Scientist: The target is an SPW repeat-containing protein from Deinococcus, possibly one domain of it: MSGPIKPMAHGVLDYGSVALMLAAPALLKLPPAAKTISWAFAGTYLAVSALTDMPLGLSKKIPFPMHGRIELLSAPALLALPYLTGATADPKARNYFLMLFGTVLAAYNLTDWQDKTETTLS

The starting binder is a nanobody, numbered sequentially rather than by an antibody scheme: QVQLVESGGGLVQAGGSLRLSCTASGRTSSIGQIAWFRQAPGKEREFLATVVWSLGTTYYMDSVKGRFTISRDKGKNTVYLQMDSLKPEDTAVYYCTAQRRGSLEWDYWGQGTQVTVSS

The predicted pose of the binder on its target:
Amino acid sequence: MSGPIKPMAHGVLDYGSVALMLAAPALLKLPPAAKTISWAFAGTYLAVSALTDMPLGLSKKIPFPMHGRIELLSAPALLALPYLTGATADPKARNYFLMLFGTVLAAYNLTDWQDKTETTLS
Amino acid sequence: QVQLVESGGGLVQAGGSLRLSCTASGRTSSIGQIAWFRQAPGKEREFLATVVWSLGTTYYMDSVKGRFTISRDKGKNTVYLQMDSLKPEDTAVYYCTAQRRGSLEWDYWGQGTQVTVSS
């Protein structure tokens, strides 16, 4: 898949999204179940991004294309977990998790996962 | 096609309790969640609590957690909202609503029941 978002830009989106997932639940005054889910994803995506072979990665152990697979495969849980806990019944929480889900899908589809100019692993 | 009928509203003094009931009829096998909302005069409709029908999982807004309890009786197709330690700011029309399984939209609404908490 080829797209306009290169590994550096994707890393910026990832760390920005992590910051959002840490701060927004409190700013939106979401109930504890919704905050816990958001913070769990924030921690997970932070760890994955920090371990990914991209310019903003800290320890380049995960190939950049694998990073994309992790995010894509985890994306359904961004809706499933809030739904199964009942959090999507709150319109603010529902809209927040829909936005996160859409962002992950859009970032996945717009990112050039095969770019070799900004990565070191094959 | 699901119909929802609320009951149990009324006038109560601050500190008192009420139990609201919501009975579903029609194609009740399609229900995914049932929830309670309320709307006070001049305010937007506010989500309070839901129960996920299949799992029995409950979810509460902070404003009512600890004071309100949602429960279900699947045999009677009924959801209850036990409201304790009522305050004058709880005065509102309380609505029962239902989602179809897998839906993120509230498709079916009851007519509402008035709860008035006097100081």

What is the site like?

Colleague: It is mostly helical and spans two stretches of the target, Lys29 to Lys35 and Tyr83 to Leu98. Small and nonpolar residues dominate, with charges at Lys29, Lys35, Asp90 and Arg94. All structures and binding changes here come from computation, not laboratory measurement. Each design mutates the best one so far, the template.

Scientist: Does Thr57 to Ser, in the binder's CDR2 loop, make it bind better?

Colleague: No, predicted binding stays about the same. Serine keeps the hydroxyl and drops a methyl group. Neither this design nor the starting one can be placed reliably on the target, so there are no contacts to compare. Thr57 stays.

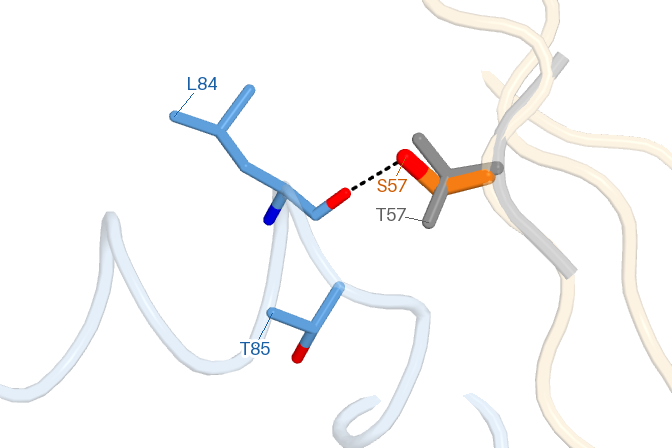
Thr57 to Ser, with the old side chain gray, the new one orange, and target Leu84 and Thr85 blue. These views use one predicted model apiece and draw its polar contacts as dashes; only those that persist from model to model count as bonds in the text.

Scientist: Does Leu55 to Phe, also in CDR2, make a better or a worse binder?

Colleague: A worse one, by prediction. An aromatic ring replaces a branched aliphatic side chain, but with both placements uncertain, contacts cannot explain the loss. Leu55 stays.

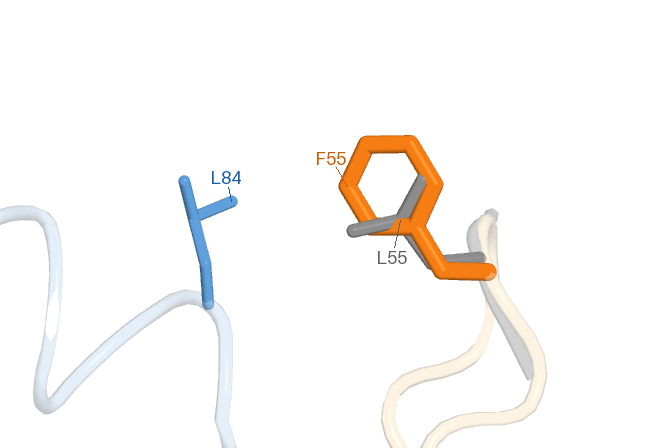
Leu55 to Phe, with target Leu84.

Scientist: Briefly, what does Glu105 to Pro in CDR3 do to binding?

Colleague: It impairs predicted binding. Proline removes a negative charge and constrains the backbone. Either could matter, though neither version docks clearly enough to tell. The template keeps Glu105.

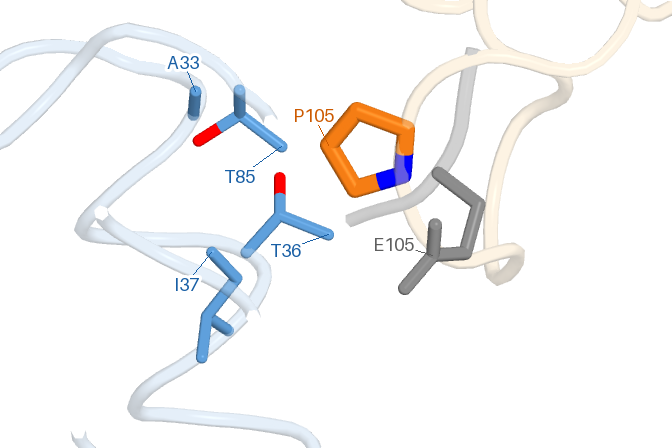
Glu105 to Pro, with the old binder laid onto the new pose and target Ala33, Thr36, Ile37 and Thr85.

Scientist: What's the likely effect of Gly32 to Ser in CDR1?

Colleague: A predicted loss in binding, so Gly32 stays. Glycine allows backbone shapes that serine disfavors, which the loop may need, but there are no dependable contacts before or after.

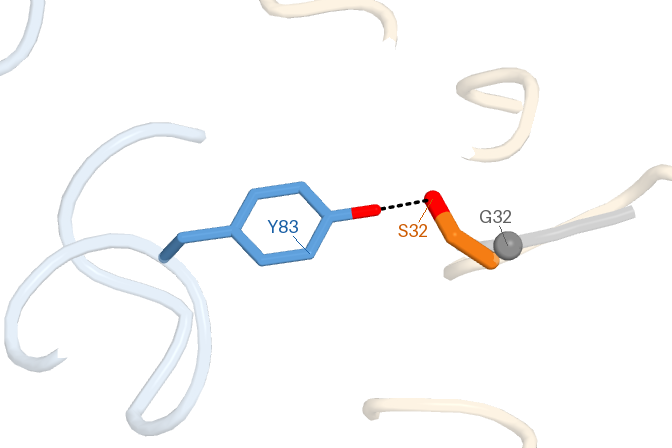
Gly32 to Ser, with target Tyr83.

Scientist: If Gly102 to Lys in CDR3 is the only difference from the template, does binding remain the same?

Colleague: No, it is expected to decrease. Lysine adds a long, positively charged side chain, and the binder's placement remains unresolved, leaving the cause open. The mutation is dropped.

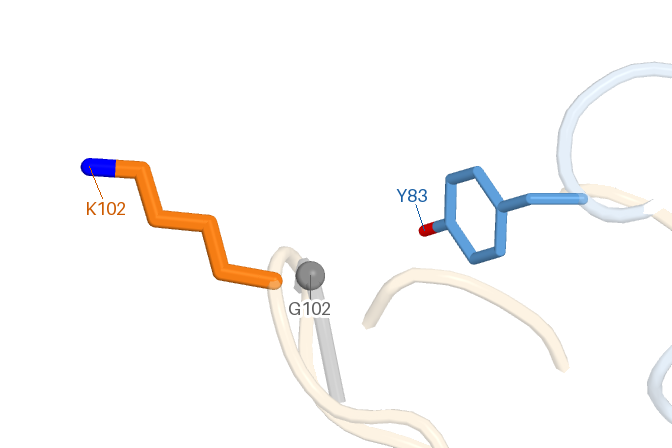
Gly102 to Lys, with target Tyr83.

Scientist: Is Gly102 to Phe something I'd regret ordering?

Colleague: No, it improves predicted binding, and this design becomes the template. The binder now takes a defined position, with a backbone hydrogen bond between its Phe102 and target Tyr83. Since lysine fares worse here, merely replacing glycine is not enough. An aromatic ring plausibly suits the tyrosine's surroundings, or helps shape the loop for that bond.

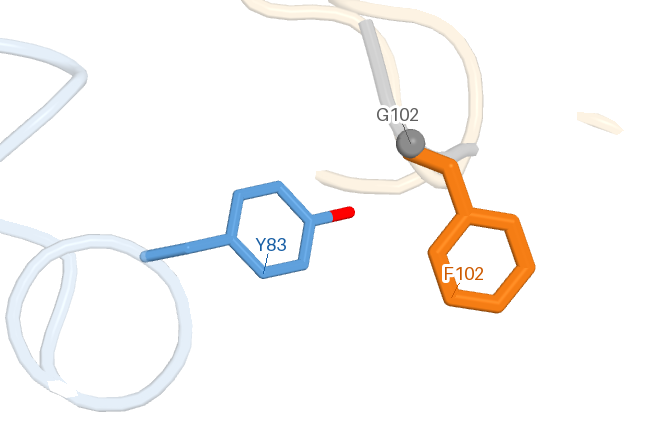
Gly102 to Phe, with target Tyr83.

Scientist: Does Ser103 to Leu, next along CDR3, improve binding?

Colleague: No, the design is predicted to bind worse. Ser103 only grazes target Tyr83, and with leucine the docking becomes uncertain. That faint contact explains little, though the loop may prefer a small or polar residue here. Ser103 stays.

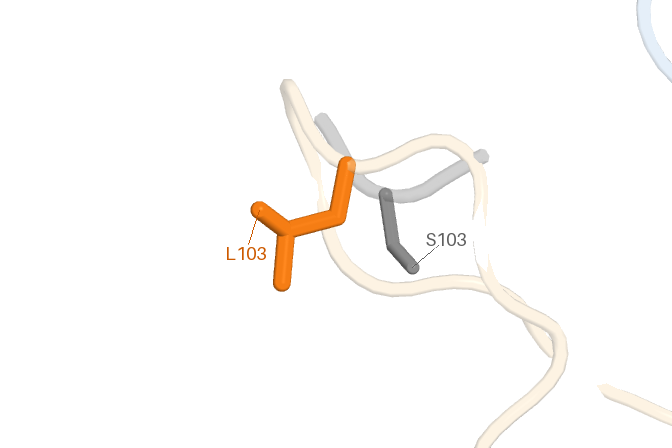
Ser103 to Leu, with no target residue close enough to be drawn.

Scientist: On this template, does Thr57 to Ser make a better or a worse binder?

Colleague: Neither; modelled binding stays comparable. Thr57 rests against target Thr85. Serine keeps that contact and adds a hydrogen bond to the backbone of target Leu84, so an extra bond need not bring a net gain. The template keeps threonine.

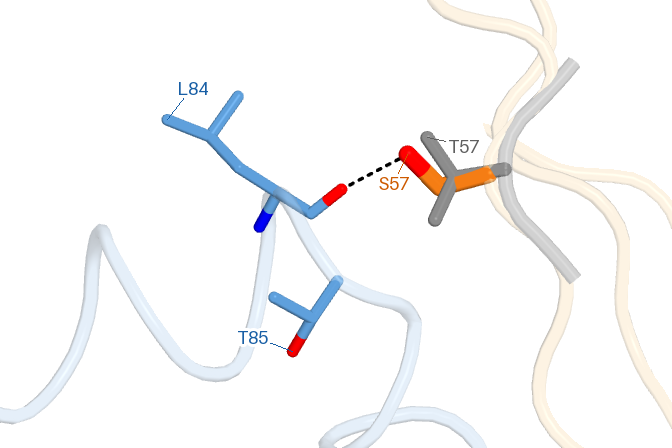
Thr57 to Ser, with target Leu84 and Thr85.

Scientist: In short, how does Glu105 to Gly affect binding?

Colleague: It severely impairs predicted binding. Glu105 has only marginal contact with target Arg94, yet with glycine the binder has no settled position. Proline also hurts here, so this part of CDR3 may need a residue with ordinary backbone preferences. Glu105 stays.

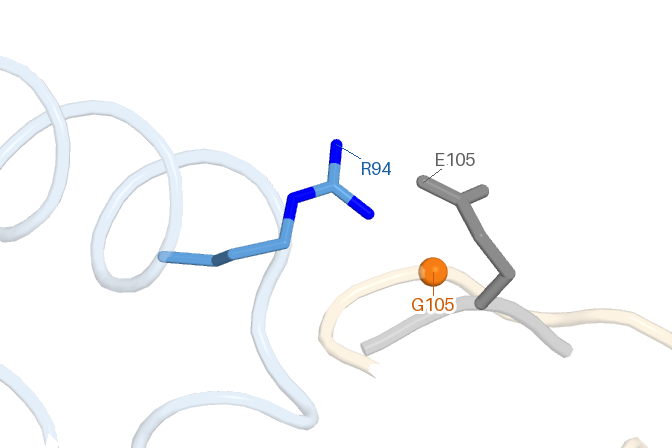
Glu105 to Gly, with target Arg94.

Scientist: What should I expect from Val52 to Thr in CDR2?

Colleague: A loss in computed binding. Val52 lightly brushes target Tyr83, Leu84, Thr85 and Gly86, while the threonine design cannot be placed reliably. The two side chains are nearly the same shape, which suggests that a hydroxyl is less welcome here than a methyl. Val52 stays.

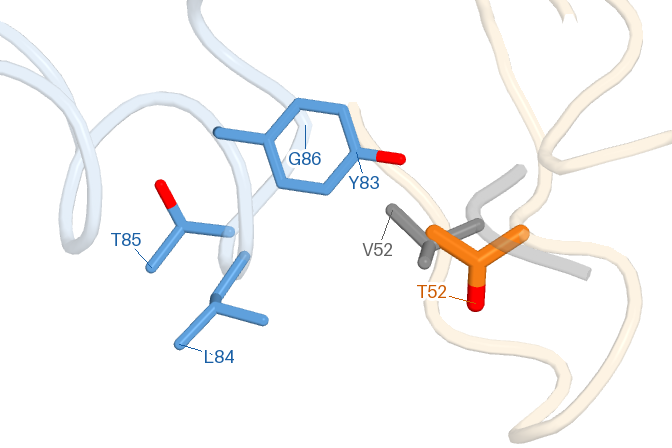
Val52 to Thr, with target Tyr83, Leu84, Thr85 and Gly86.

Scientist: With Arg100 to Thr in CDR3 as the only change, does binding hold steady?

Colleague: No, it is predicted to fall. Arg100 just reaches target Tyr83, and the shorter, neutral threonine leaves the complex poorly defined. So slight a contact doesn't account for the loss. Arg100 stays.

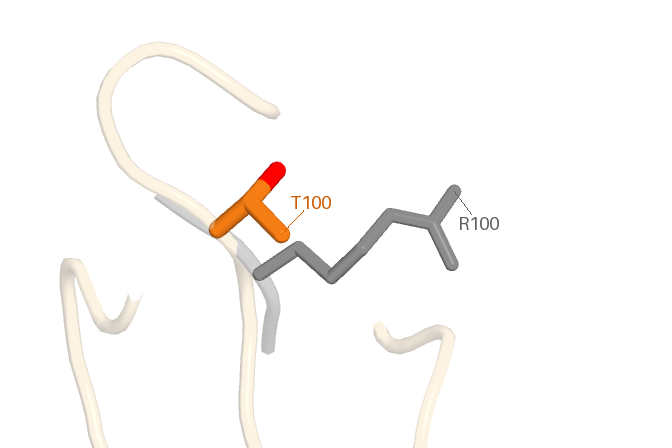
Arg100 to Thr, with no target residue near enough to show.

Scientist: Would I regret ordering Leu104 to Ala in CDR3?

Colleague: Probably; predicted binding gets far worse. Leu104 nestles against target Thr88, Arg94 and Leu98 and has a backbone hydrogen bond to Arg94. With alanine, no clear binding arrangement remains. Its lone methyl presumably cannot cover the nonpolar surface that leucine buries. Leu104 stays.

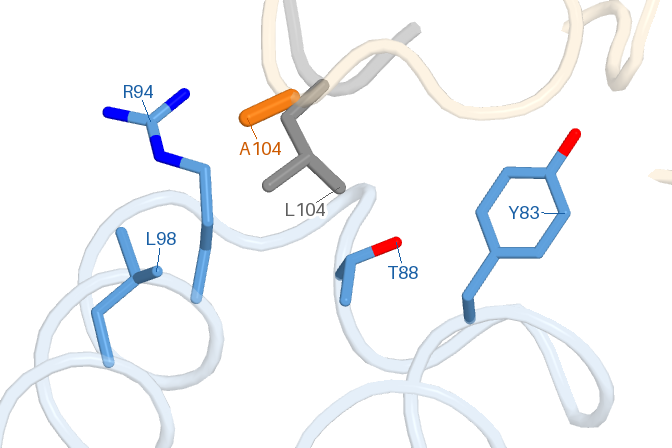
Leu104 to Ala, with target Tyr83, Thr88, Arg94 and Leu98.

Scientist: Does Tyr59 to Trp in CDR2 make it bind better?

Colleague: No, it is modelled to bind far worse. Tyr59 lies against target Pro31, Ala33, Gly86 and Ala87, bridging both stretches of the site. Tryptophan makes the placement unreliable, perhaps because its double ring is too bulky there. The mutation is dropped.

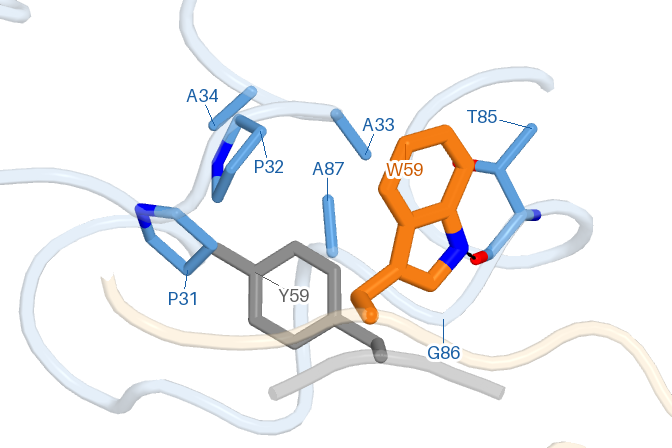
Tyr59 to Trp, with target residues including Pro31, Ala33, Gly86 and Ala87.

Scientist: Is the binder better or worse with Thr50 to Gly in CDR2?

Colleague: Far worse, by prediction. Thr50 sits against target Gly86 and Ala89, and without its side chain the docking is uncertain. Those target residues are so small that the binder probably has to supply the bulk for close contact. Glycine may also loosen the binder's backbone. Thr50 stays.

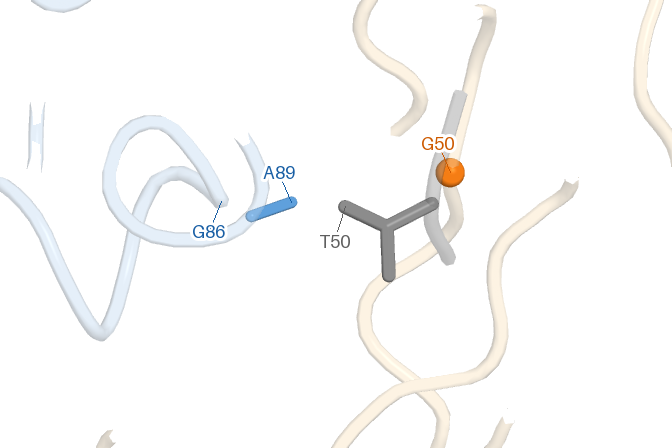
Thr50 to Gly, with target Gly86 and Ala89.

Scientist: Briefly, Tyr59 to Leu and binding?

Colleague: It greatly improves predicted binding, and this design becomes the template. Leucine meets the same target residues as tyrosine: Pro31, Ala33, Gly86 and Ala87. In the binder's framework, Asp62 gains a salt bridge with target Lys35, while Phe47 loses contact with target Pro91 and Met61 with target Asp90. The smaller side chain seems to let the binder settle into a better fit.

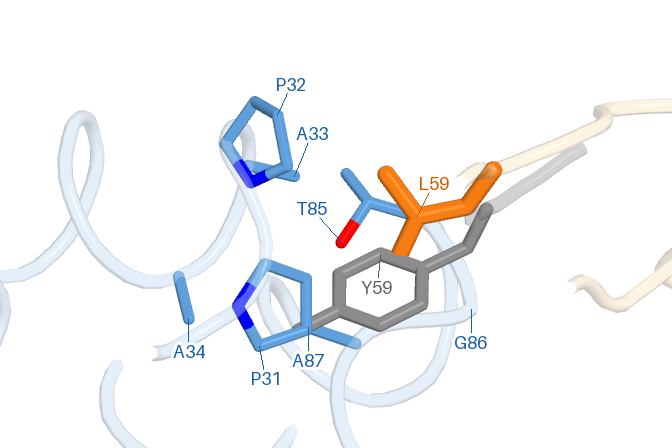
Tyr59 to Leu, with target residues including Pro31, Ala33, Gly86 and Ala87.

Scientist: What's the likely effect of Glu105 to Tyr?

Colleague: No real change in predicted binding. In this template Glu105 forms a salt bridge with target Arg94, and tyrosine leans against that arginine instead. Aromatic rings pair well with arginine, so one interaction may substitute for the other, making the charge dispensable. Glu105 stays.

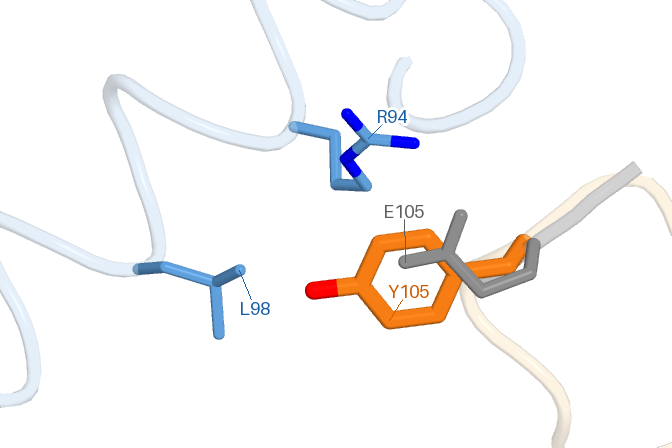
Glu105 to Tyr, with target Arg94 and Leu98.

Scientist: If only Ser54 to Ile in CDR2 is added, does binding remain the same?

Colleague: No, it is expected to increase, and the mutation joins the template. Ser54 has no consistent target contact, whereas isoleucine lightly touches target Leu84. Binder Thr57 also gains a hydrogen bond to that leucine's backbone, and binder Phe102 now packs against target Tyr83. The benefit may come as much from these neighboring adjustments as from the small hydrophobic contact.

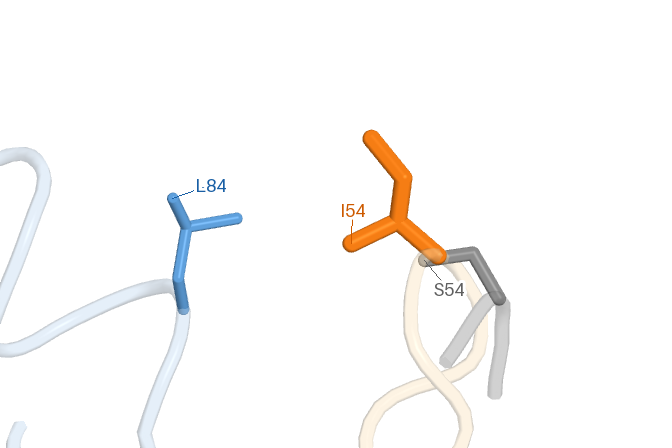
Ser54 to Ile, with target Leu84.

Scientist: Is Leu59 to Thr a mutation I'd regret ordering?

Colleague: Not really; predicted binding is about unchanged. Threonine keeps leucine's contacts with target Pro31 and Gly86, loses those with Ala33 and Ala87, and hydrogen bonds to the backbone of target Thr85. The bond may offset the lost packing. The template keeps Leu59.

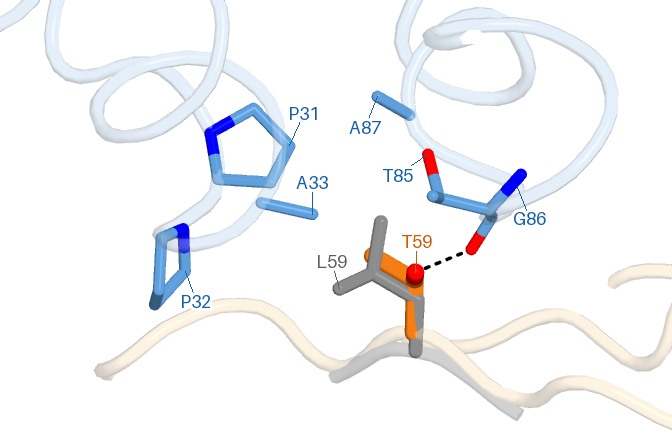
Leu59 to Thr, with target residues including Pro31, Ala33, Thr85, Gly86 and Ala87.

Scientist: Which design is best overall?

Colleague: The one carrying Ser54 to Ile, Tyr59 to Leu and Gly102 to Phe. It is predicted to bind far better than the start, with a confidently modelled interface. Its sequence is: QVQLVESGGGLVQAGGSLRLSCTASGRTSSIGQIAWFRQAPGKEREFLATVVWILGTTLYMDSVKGRFTISRDKGKNTVYLQMDSLKPEDTAVYYCTAQRRFSLEWDYWGQGTQVTVSS

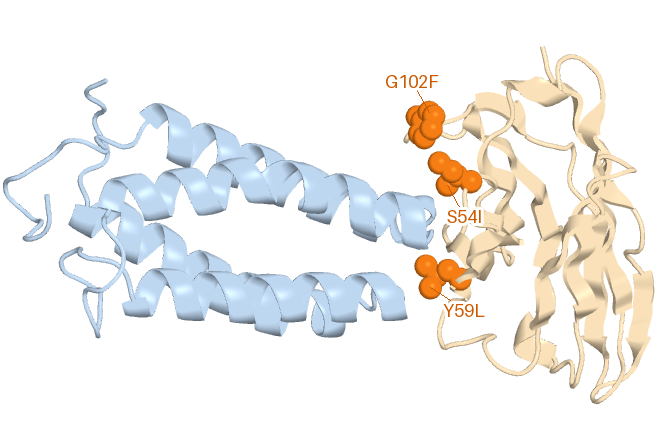
The final complex, with the target pale blue, the binder pale orange, and the side chains that differ from the start as orange spheres.

Scientist: So what does this target want from a binder?

Colleague: The predictions favor closely fitted, mostly nonpolar contacts supported by backbone hydrogen bonds. In CDR3, that means an aromatic residue at 102 against target Tyr83, and a substantial hydrophobic one like Leu104 against target Thr88, Arg94 and Leu98. Position 105 can meet target Arg94 with either glutamate or tyrosine.

In CDR2, they favor a modest side chain at 59, leucine or threonine, against target Pro31 and Gly86. They also favor Thr50 over target Gly86 and Ala89, and aliphatic residues at 52, 54 and 55 near target Leu84. Either threonine or serine at 57 can bond to that leucine's backbone.

Other binder residues complete the modelled interface, though no mutation tests them. Phe37 meets target Pro91, Phe47 meets target Ala89 and Asp90, and Met61 meets target Pro31. Asp62 pairs with target Lys35, and Trp106 both touches target Ala89 and bonds to its backbone.

The predictions disfavor large aromatics at 59, stripping the side chain at 50 or 104, and glycine or proline at 105. They also disfavor threonine at 52 or 100 and leucine at 103, even though those positions scarcely reach the target. Serine at 32, phenylalanine at 55 and lysine at 102 look unfavorable too, though that evidence comes only from designs whose placement is uncertain.